The target was a DUF968 domain-containing protein.

Target sequence: MRVDTRPRIRNAGRPAEKSAPAFLQWVRSRRCILEKTGACSGKVRACHVDYAGDKGMGTKVSDRHSFPACDGHHDEQHRIGWRTFEAKYRIICLDLAAQFWRAWPGRLAWERKHD

Starting minibinder sequence: MEEEEEFIFTYASREAAREGIKGLARYAKKSISEEEIDDAASLLWVYVNQSGSTEEAYNNAVRILEEVVGDREIARRFARRYLEAWIREQQ

The two are predicted to dock like this:
């Protein structure tokens, strides 16, 4: 069997880097974005904004599109869906995730490595 | 100038942080790009929202605003305003 040693052209079939596990770990250490409601339960998790992904491809959403929410609010979002969740709390989760990404201390180092 | 100063950081929402940074840059006569506004506003809102104490929140706000205005006393003054709004909105 022959091993292909040719250098691969990055844009030919390779997706942009979507993995940022250090960001997710940092997000899990934050407070729930709905903490002031007083209805939080469980631990804080990194919640991916599902509607930020590529349409029709079934690809995973980039880790950068994540925000901190407790188990209770995370479960609520899945139960009532994004449109209802965002309307109920008067938030835009994709914008919220972008704010946490910009605020992450590791962001610039990550971007130098992957961009 | 003093009239526009009155409205800088009246509120502490995510949207208000962005408008506050724009207003503060204008007040300090600093040229600031939309990307720089977004970065500073995100830092301000997130680190204050996520602080474990009022002292931590204030120190974070001062550091962030000082990068915008280049003057620590101005940064301290407007950090107090933002924090006062943030405290009111916790109630």
């Amino acid at each position: 069997m022959r091993v292909d040693t040719r250098p691969r052209i990055r844009n030919a079939g390779r997706p942009a880097e979507k993995s940022a596990p250090a960001f997710l770990q940092w997000v899990r250490s934050r407070r729930c974005i709905l903490e002031k409601t007083g209805a939080c339960s469980g631990k804080v998790r990194a919640c991916h904004v599902d509607y930020a992904g590529d349409k029709g491809m079934g690809t995973k959403v980039s880790d950068r599109h994540s925000f901190p929410a407790c188990d209770g609010h995370h479960d609520e979002q899945h139960r009532i869906g994004w449109r209802t969740f965002e309307a109920k709390y008067r938030i835009i989760c994709l914008d919220l995730a972008a704010q946490f990404w910009r605020a992450w201390p590791g962001r610039l180092a990550w971007e130098r490595k992957h961009d | 100038m003093e009239e526009e100063e009155e409205f800088i950081f009246t509120y502490a929402s995510r949207e208000a942080a962005r408008e506050g940074i724009k207003g503060l840059a204008r007040y300090a006569k600093k040229s600031i790009s939309e990307e720089e506004i977004d970065d500073a506003a995100s830092l301000l809102w997130v680190y204050v929202n996520q602080s474990g104490s009022t002292e931590e929140a204030y120190n974070n706000a001062v550091r962030i605003l000082e990068e915008v205005v280049g003057d620590r006393e101005i940064a301290r003054r407007f950090a107090r305003r933002y924090l006062e709004a943030w405290i009111r909105e916790q109630q």

All structures were computed rather than measured, and each verdict on binding was a prediction drawn from the modeled interface.

The first mutant carried S42K, Y47F and S51K, and was expected to be a much weaker binder than the starting design, which remained the baseline. Binder S42, in helix 2, had rested against target Q99 and R102, where a long, positive lysine may have fit poorly. The mutant could not be placed reliably, so its contacts were unknown.

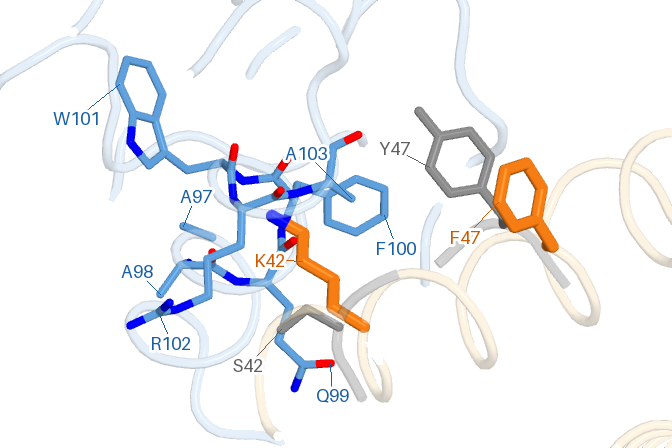
S42K and Y47F overlaid on the baseline pose near target Q99, R102 and A103, with old side chains gray, new ones orange and target residues blue. These views use one predicted model apiece and draw its polar contacts as dashes; the text goes by what most predictions agree on, which may be fewer bonds.

R14Y, D39A and Q50W together were also expected to give a much weaker binder. No dependable pose emerged. In the baseline, binder R14 had touched target Q99, D39 had formed salt bridges with target R102 and R107, and Q50 had hydrogen-bonded to the backbone of target R31. Disturbing any of these could have been costly.

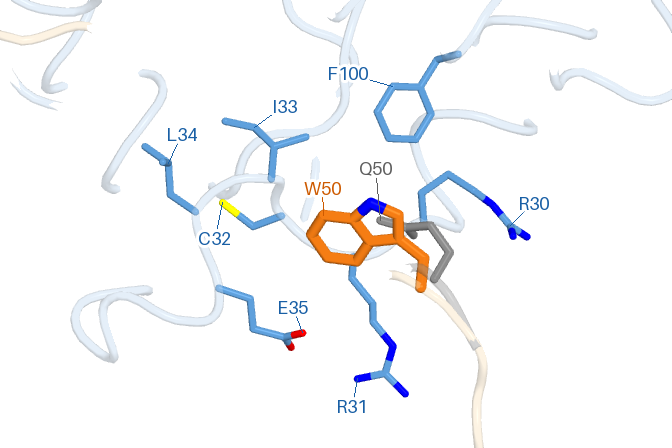
Q50W overlaid on the baseline pose near target R31, I33 and F100.

With R14E, E35A, L43S and S51N, the expectation was again a much weaker binder. Binder E14 and N51 made hydrogen bonds to target Q99 and R31, respectively, but S43 only grazed target A103, against which leucine had packed. The pose shifted and binder D39 lost its salt bridge to target R102. These losses apparently outweighed the gains.

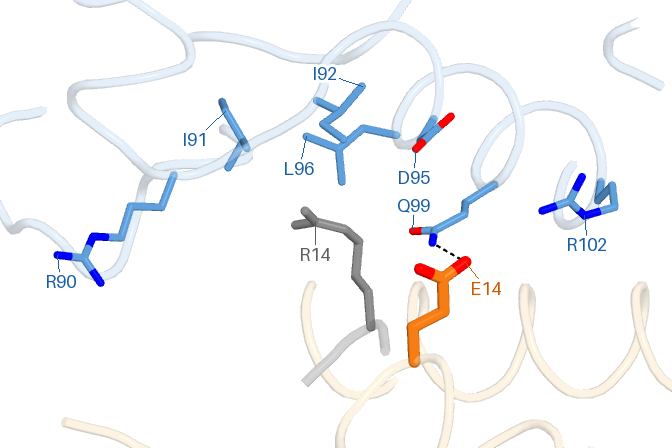
R14E beside target D95, L96 and Q99.

The mutant combining D38N, L43E, Q50R and S51T was expected to bind far more weakly. It had no reliable pose to inspect. Plausible liabilities were a charge replacing the leucine on target A103, and an arginine introduced beside the positive target R31.

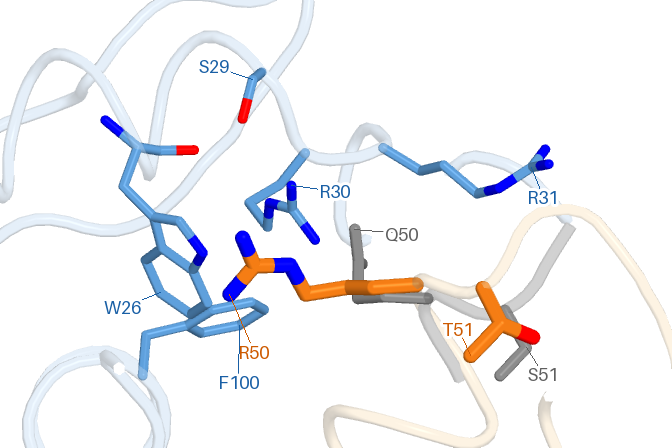
Q50R and S51T overlaid on the baseline pose near target R30, R31 and F100.

D38E with W45F was expected to make a stronger binder, and this mutant became the baseline. Binder W45 had lain against target L96, while the smaller F45 met both L96 and Q99. E38 made less contact with target R102 than the aspartate had. The pose shifted and binder F9 reached target I33, suggesting a better hydrophobic fit, though neither replacement was tested alone.

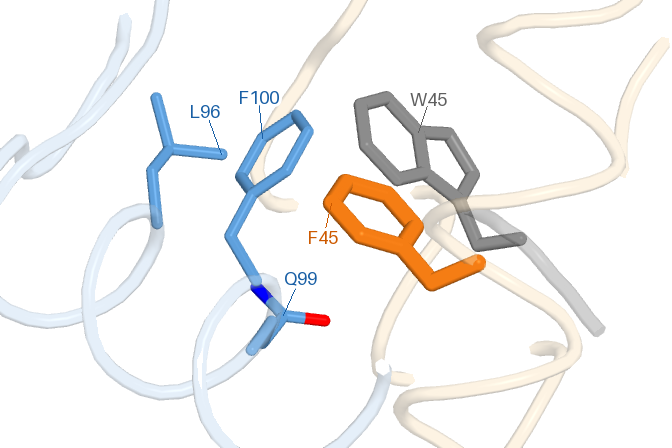
W45F beside target L96, Q99 and F100.

A much weaker binder was expected from E5S and Q50N. Binder position 5 had no lasting target contact before or after. The shorter N50 still bonded to the backbone of target R31, but lost glutamine's second hydrogen bond to that residue and its packing against target F100. Binder F9 also left target I33. Glutamine's extra reach probably mattered.

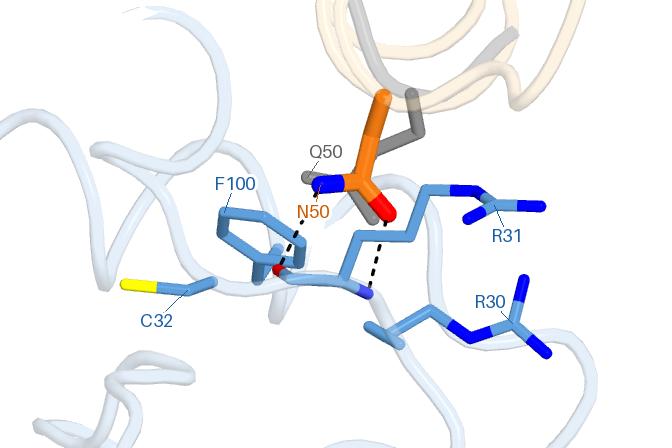
Q50N beside target R30, R31 and F100.

The F9Y and F45Y mutant was expected to be a weaker binder. Binder F9, in a loop, had nestled against target I33, L96 and F100, whereas Y9 merely brushed target I91. Y45 kept the same partners as F45. The visible loss was in the loop, but either added hydroxyl could have been responsible.

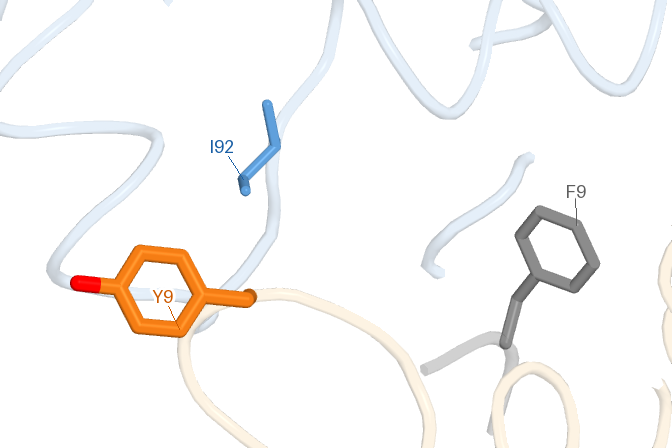
F9Y near target I92, with the baseline binder overlaid on the new pose.

Pairing S42T with Q50W gave a design expected to be a far weaker binder. Binder T42 kept serine's neighbors. W50 spread over target R31, I33 and F100 and bonded to the backbone of target C32, but both hydrogen bonds to R31 disappeared. In the shifted pose, binder F9 lost target I33 and binder E35 lost a salt bridge to target R102. New contacts with target K36 and R90 apparently did not compensate.

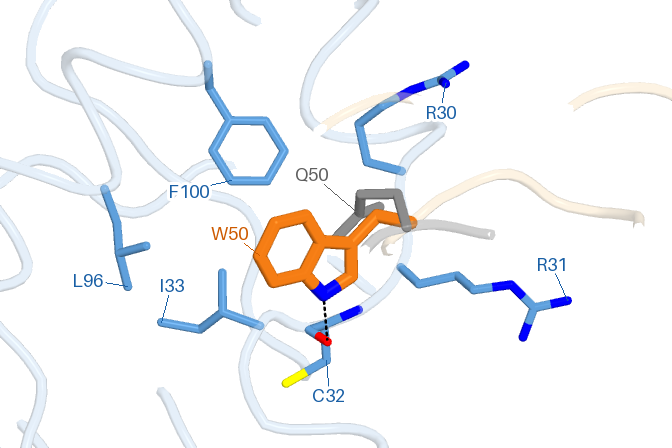
Q50W beside target R31, C32, I33 and F100.

For K22R with D39E, the prediction was a weaker binder. Binder position 22 stayed out of the interface. E39 paired with target R107 but no longer with R102, which also lost its salt bridge to binder E35. Since the charge was unchanged, the shorter aspartate probably had the better geometry for engaging both arginines.

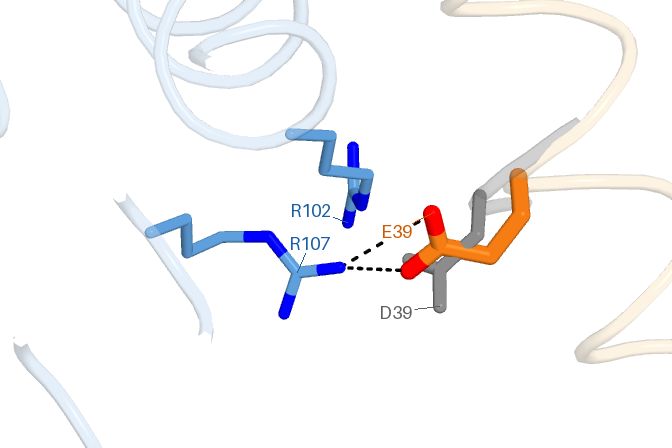
D39E beside target R102 and R107.

D39P and S42T were expected to weaken binding greatly, and the mutant's placement was uncertain. Proline removed the binder's acid facing target R102 and R107 and may have distorted helix 2. The branched threonine could have added strain near target Q99.

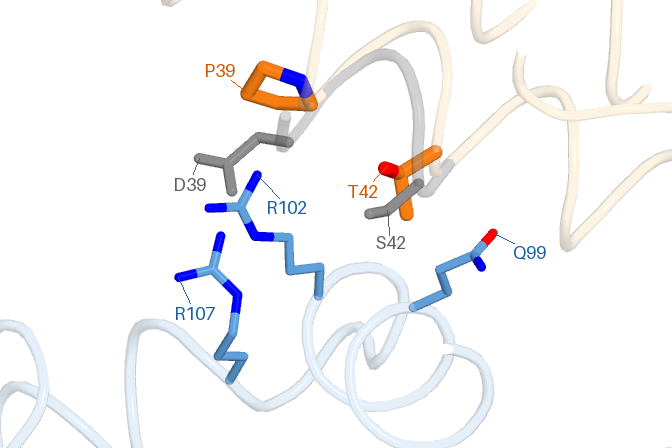
S42T and D39P with target Q99, R102 and R107.

Next came R14E and V46F, expected to yield a much weaker binder. No trustworthy pose was found. Binder R14 had formed a salt bridge with target D95 in the baseline, so reversing its charge may have caused repulsion. Binder V46 had sat among target Q99, F100 and A103, perhaps too snugly to allow a phenyl ring.

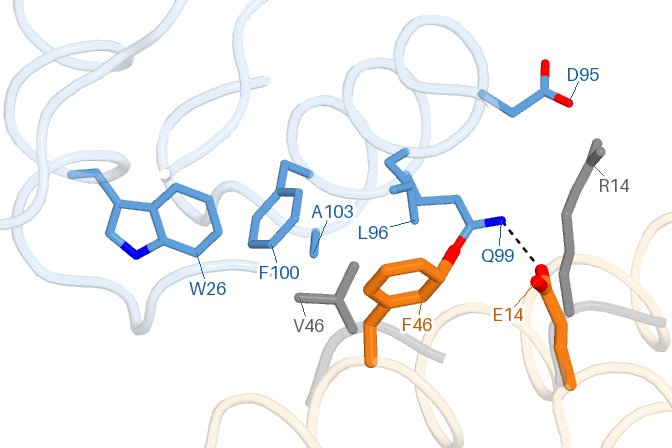
V46F and R14E with target D95, Q99, F100 and A103.

The mutant bearing E5H and F9Y was expected to be a stronger binder, and both replacements were carried forward. Binder H5 made no persistent contact, while Y9 lay against target I33 and L96 without phenylalanine's contact to F100. These contacts did not explain the gain. They did show that tyrosine could occupy this patch, casting suspicion on F45Y in the earlier pairing.

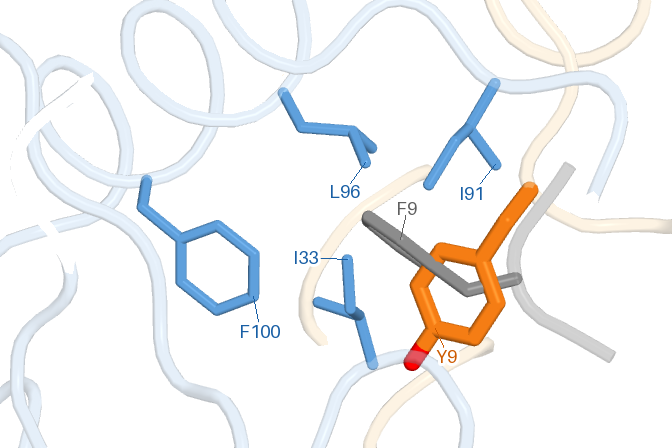
F9Y beside target I33, I91, L96 and F100.

F7N with I37V was expected to bind about as well as the baseline and was not kept. Binder F7 had leaned on target K36, whereas N7 skimmed target I33, L34, Y89 and I91. Binder position 37 remained uninvolved. The ring at position 7 seemed dispensable.

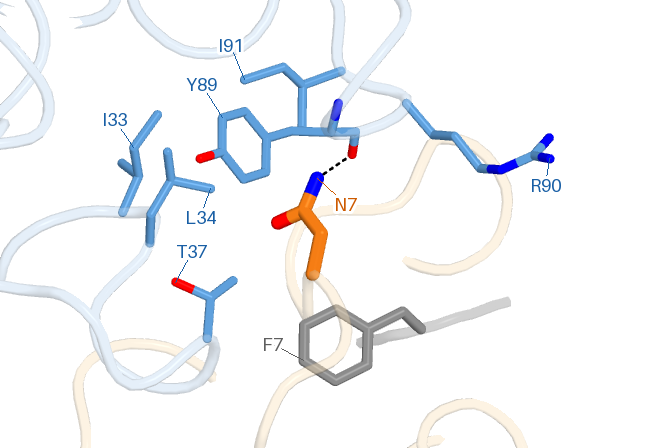
F7N near target I33, L34, Y89 and I91, with the baseline binder overlaid on the new pose.

Together, T10Y, Q50D and S51Q were expected to produce a much weaker binder. Binder D50 gained a salt bridge to target R30 but lost target F100, Q51 bonded through its backbone to target R31, and Y10 found no steady partner. As the pose moved, binder Y9, Y11 and V46 lost target I33, I92 and Q99, respectively. The new charge pair seemed a poor trade for that packing.

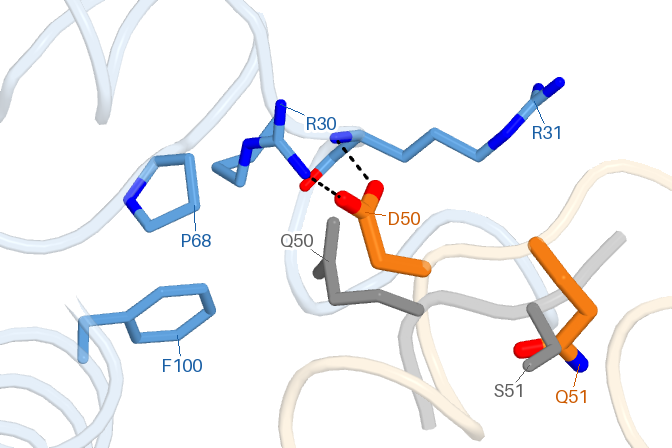
Q50D and S51Q beside target R30, R31 and F100.

A weaker binder was expected from F7L and F45Y. Binder L7 lacked the old contact with target K36, and binder Y11 came away from target I92. Y45 still met target L96 and Q99. Both mutants containing F45Y had now fallen short, which suggested that its hydroxyl was unwelcome, although its own contacts did not show why.

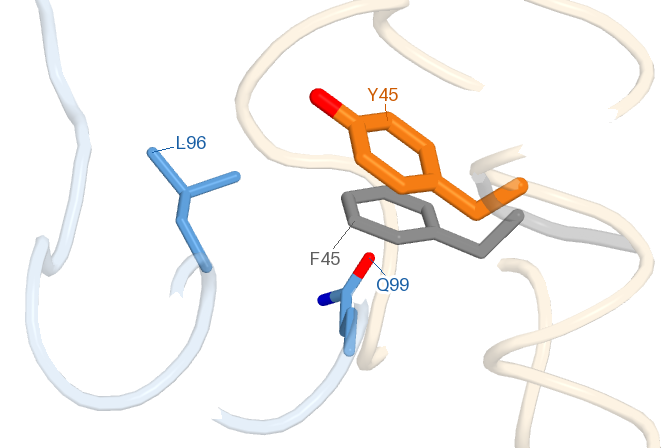
F45Y beside target L96 and Q99.

With E6K, F7N, S42A and L43A, the design was expected to be a stronger binder and became the baseline. In the binder's loop, K6 reached target T37 and N7 hydrogen-bonded to the backbone of target Y89. In helix 2, A42 gave up a hydrogen bond to target Q99 but stayed packed against Q99 and R102. Binder A43 scarcely reached target A103, while Y47 gained target W26. The new contacts and alanine's preference for helices may each have helped.

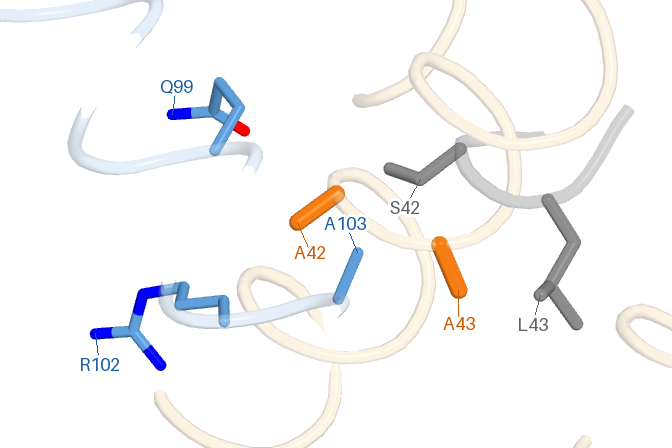
S42A and L43A beside target Q99, R102 and A103.

E35S and A42Q were expected to make a far weaker binder. The mutant had no dependable pose. Serine removed the binder E35 salt bridge to target R102, and glutamine may have overfilled the space against target Q99 and R102. Every mutant with a residue larger than serine at binder position 42 had fared badly, though each carried other replacements.

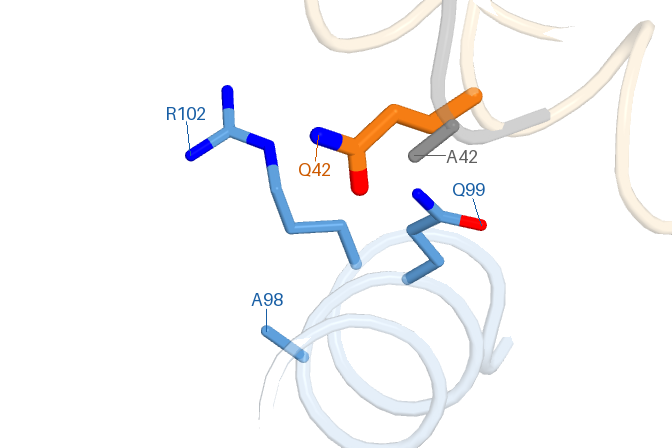
A42Q with target A98, Q99 and R102.

The combination of I8A, S51G and Q90N left expected binding essentially unchanged, and the baseline stood. Binder positions 8 and 51 kept their glancing contacts with target K36 and R31, respectively. Position 90, in the binder's helix 4, lost only a faint contact with K36.

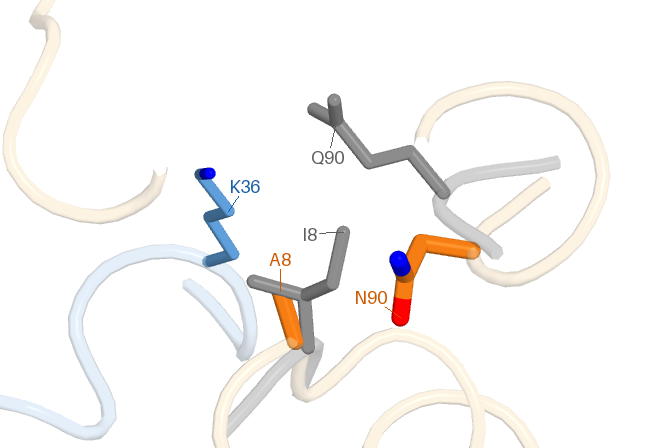
I8A and Q90N near target K36.

The mutant with I8A, A43W and Q90N was expected to be a stronger binder, and all three replacements were kept. Where alanine had hardly reached the target, binder W43 covered target A103 and P105 and hydrogen-bonded to the backbone of target R102. Binder N90 bonded to target K36, A8 had no lasting contact, and Y47 left target W26. Because I8A and Q90N had changed little alongside S51G, the broad tryptophan ring was the likeliest source of the gain.

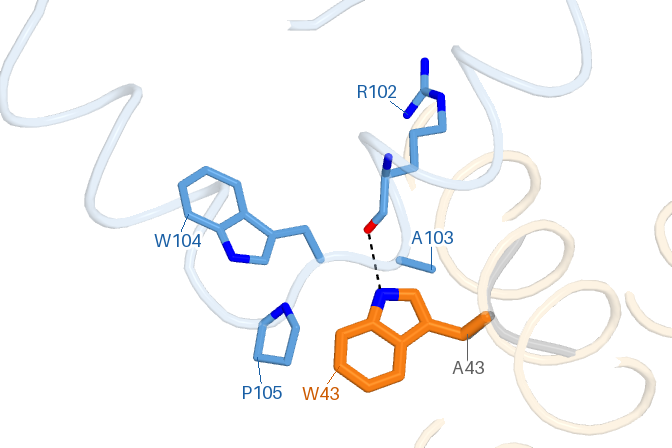
A43W beside target R102, A103, W104 and P105.

This last mutant was the best overall and was expected to be a much stronger binder than the starting design. It carried E5H, E6K, F7N, I8A, F9Y, D38E, S42A, L43W, W45F and Q90N.

Final sequence: MEEEHKNAYTYASREAAREGIKGLARYAKKSISEEEIEDAAAWLFVYVNQSGSTEEAYNNAVRILEEVVGDREIARRFARRYLEAWIRENQ

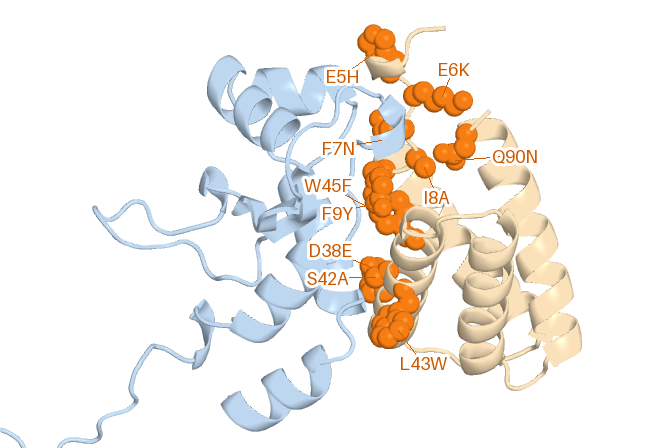
The whole final complex, with the target pale blue, the binder pale orange and side chains that differ from the start shown as orange spheres.

The predictions favored a binder whose helix 2 lay along target L96, Q99, F100 and A103. That helix did best with a small residue at 42, tryptophan at 43, phenylalanine at 45 and a compact valine at 46. At one end, binder E35 paired with target R102, and D39 with both R102 and R107. At the other, binder Q50 combined hydrogen bonds to target R31 with packing against F100. Outside that helix, the favored design placed an aromatic ring at binder position 9 on target I33 and L96, paired binder R14 with target D95, and used binder N7 and Y11 to hydrogen-bond to the target backbone at Y89 and R90.

The predictions disfavored mutants that replaced binder R14, D39 or Q50, even conservatively at the latter two. They also went against added bulk at 42 or 46, serine or glutamate at 43, and tyrosine at 45. Since replacements always came in groups, each of these preferences remained an inference.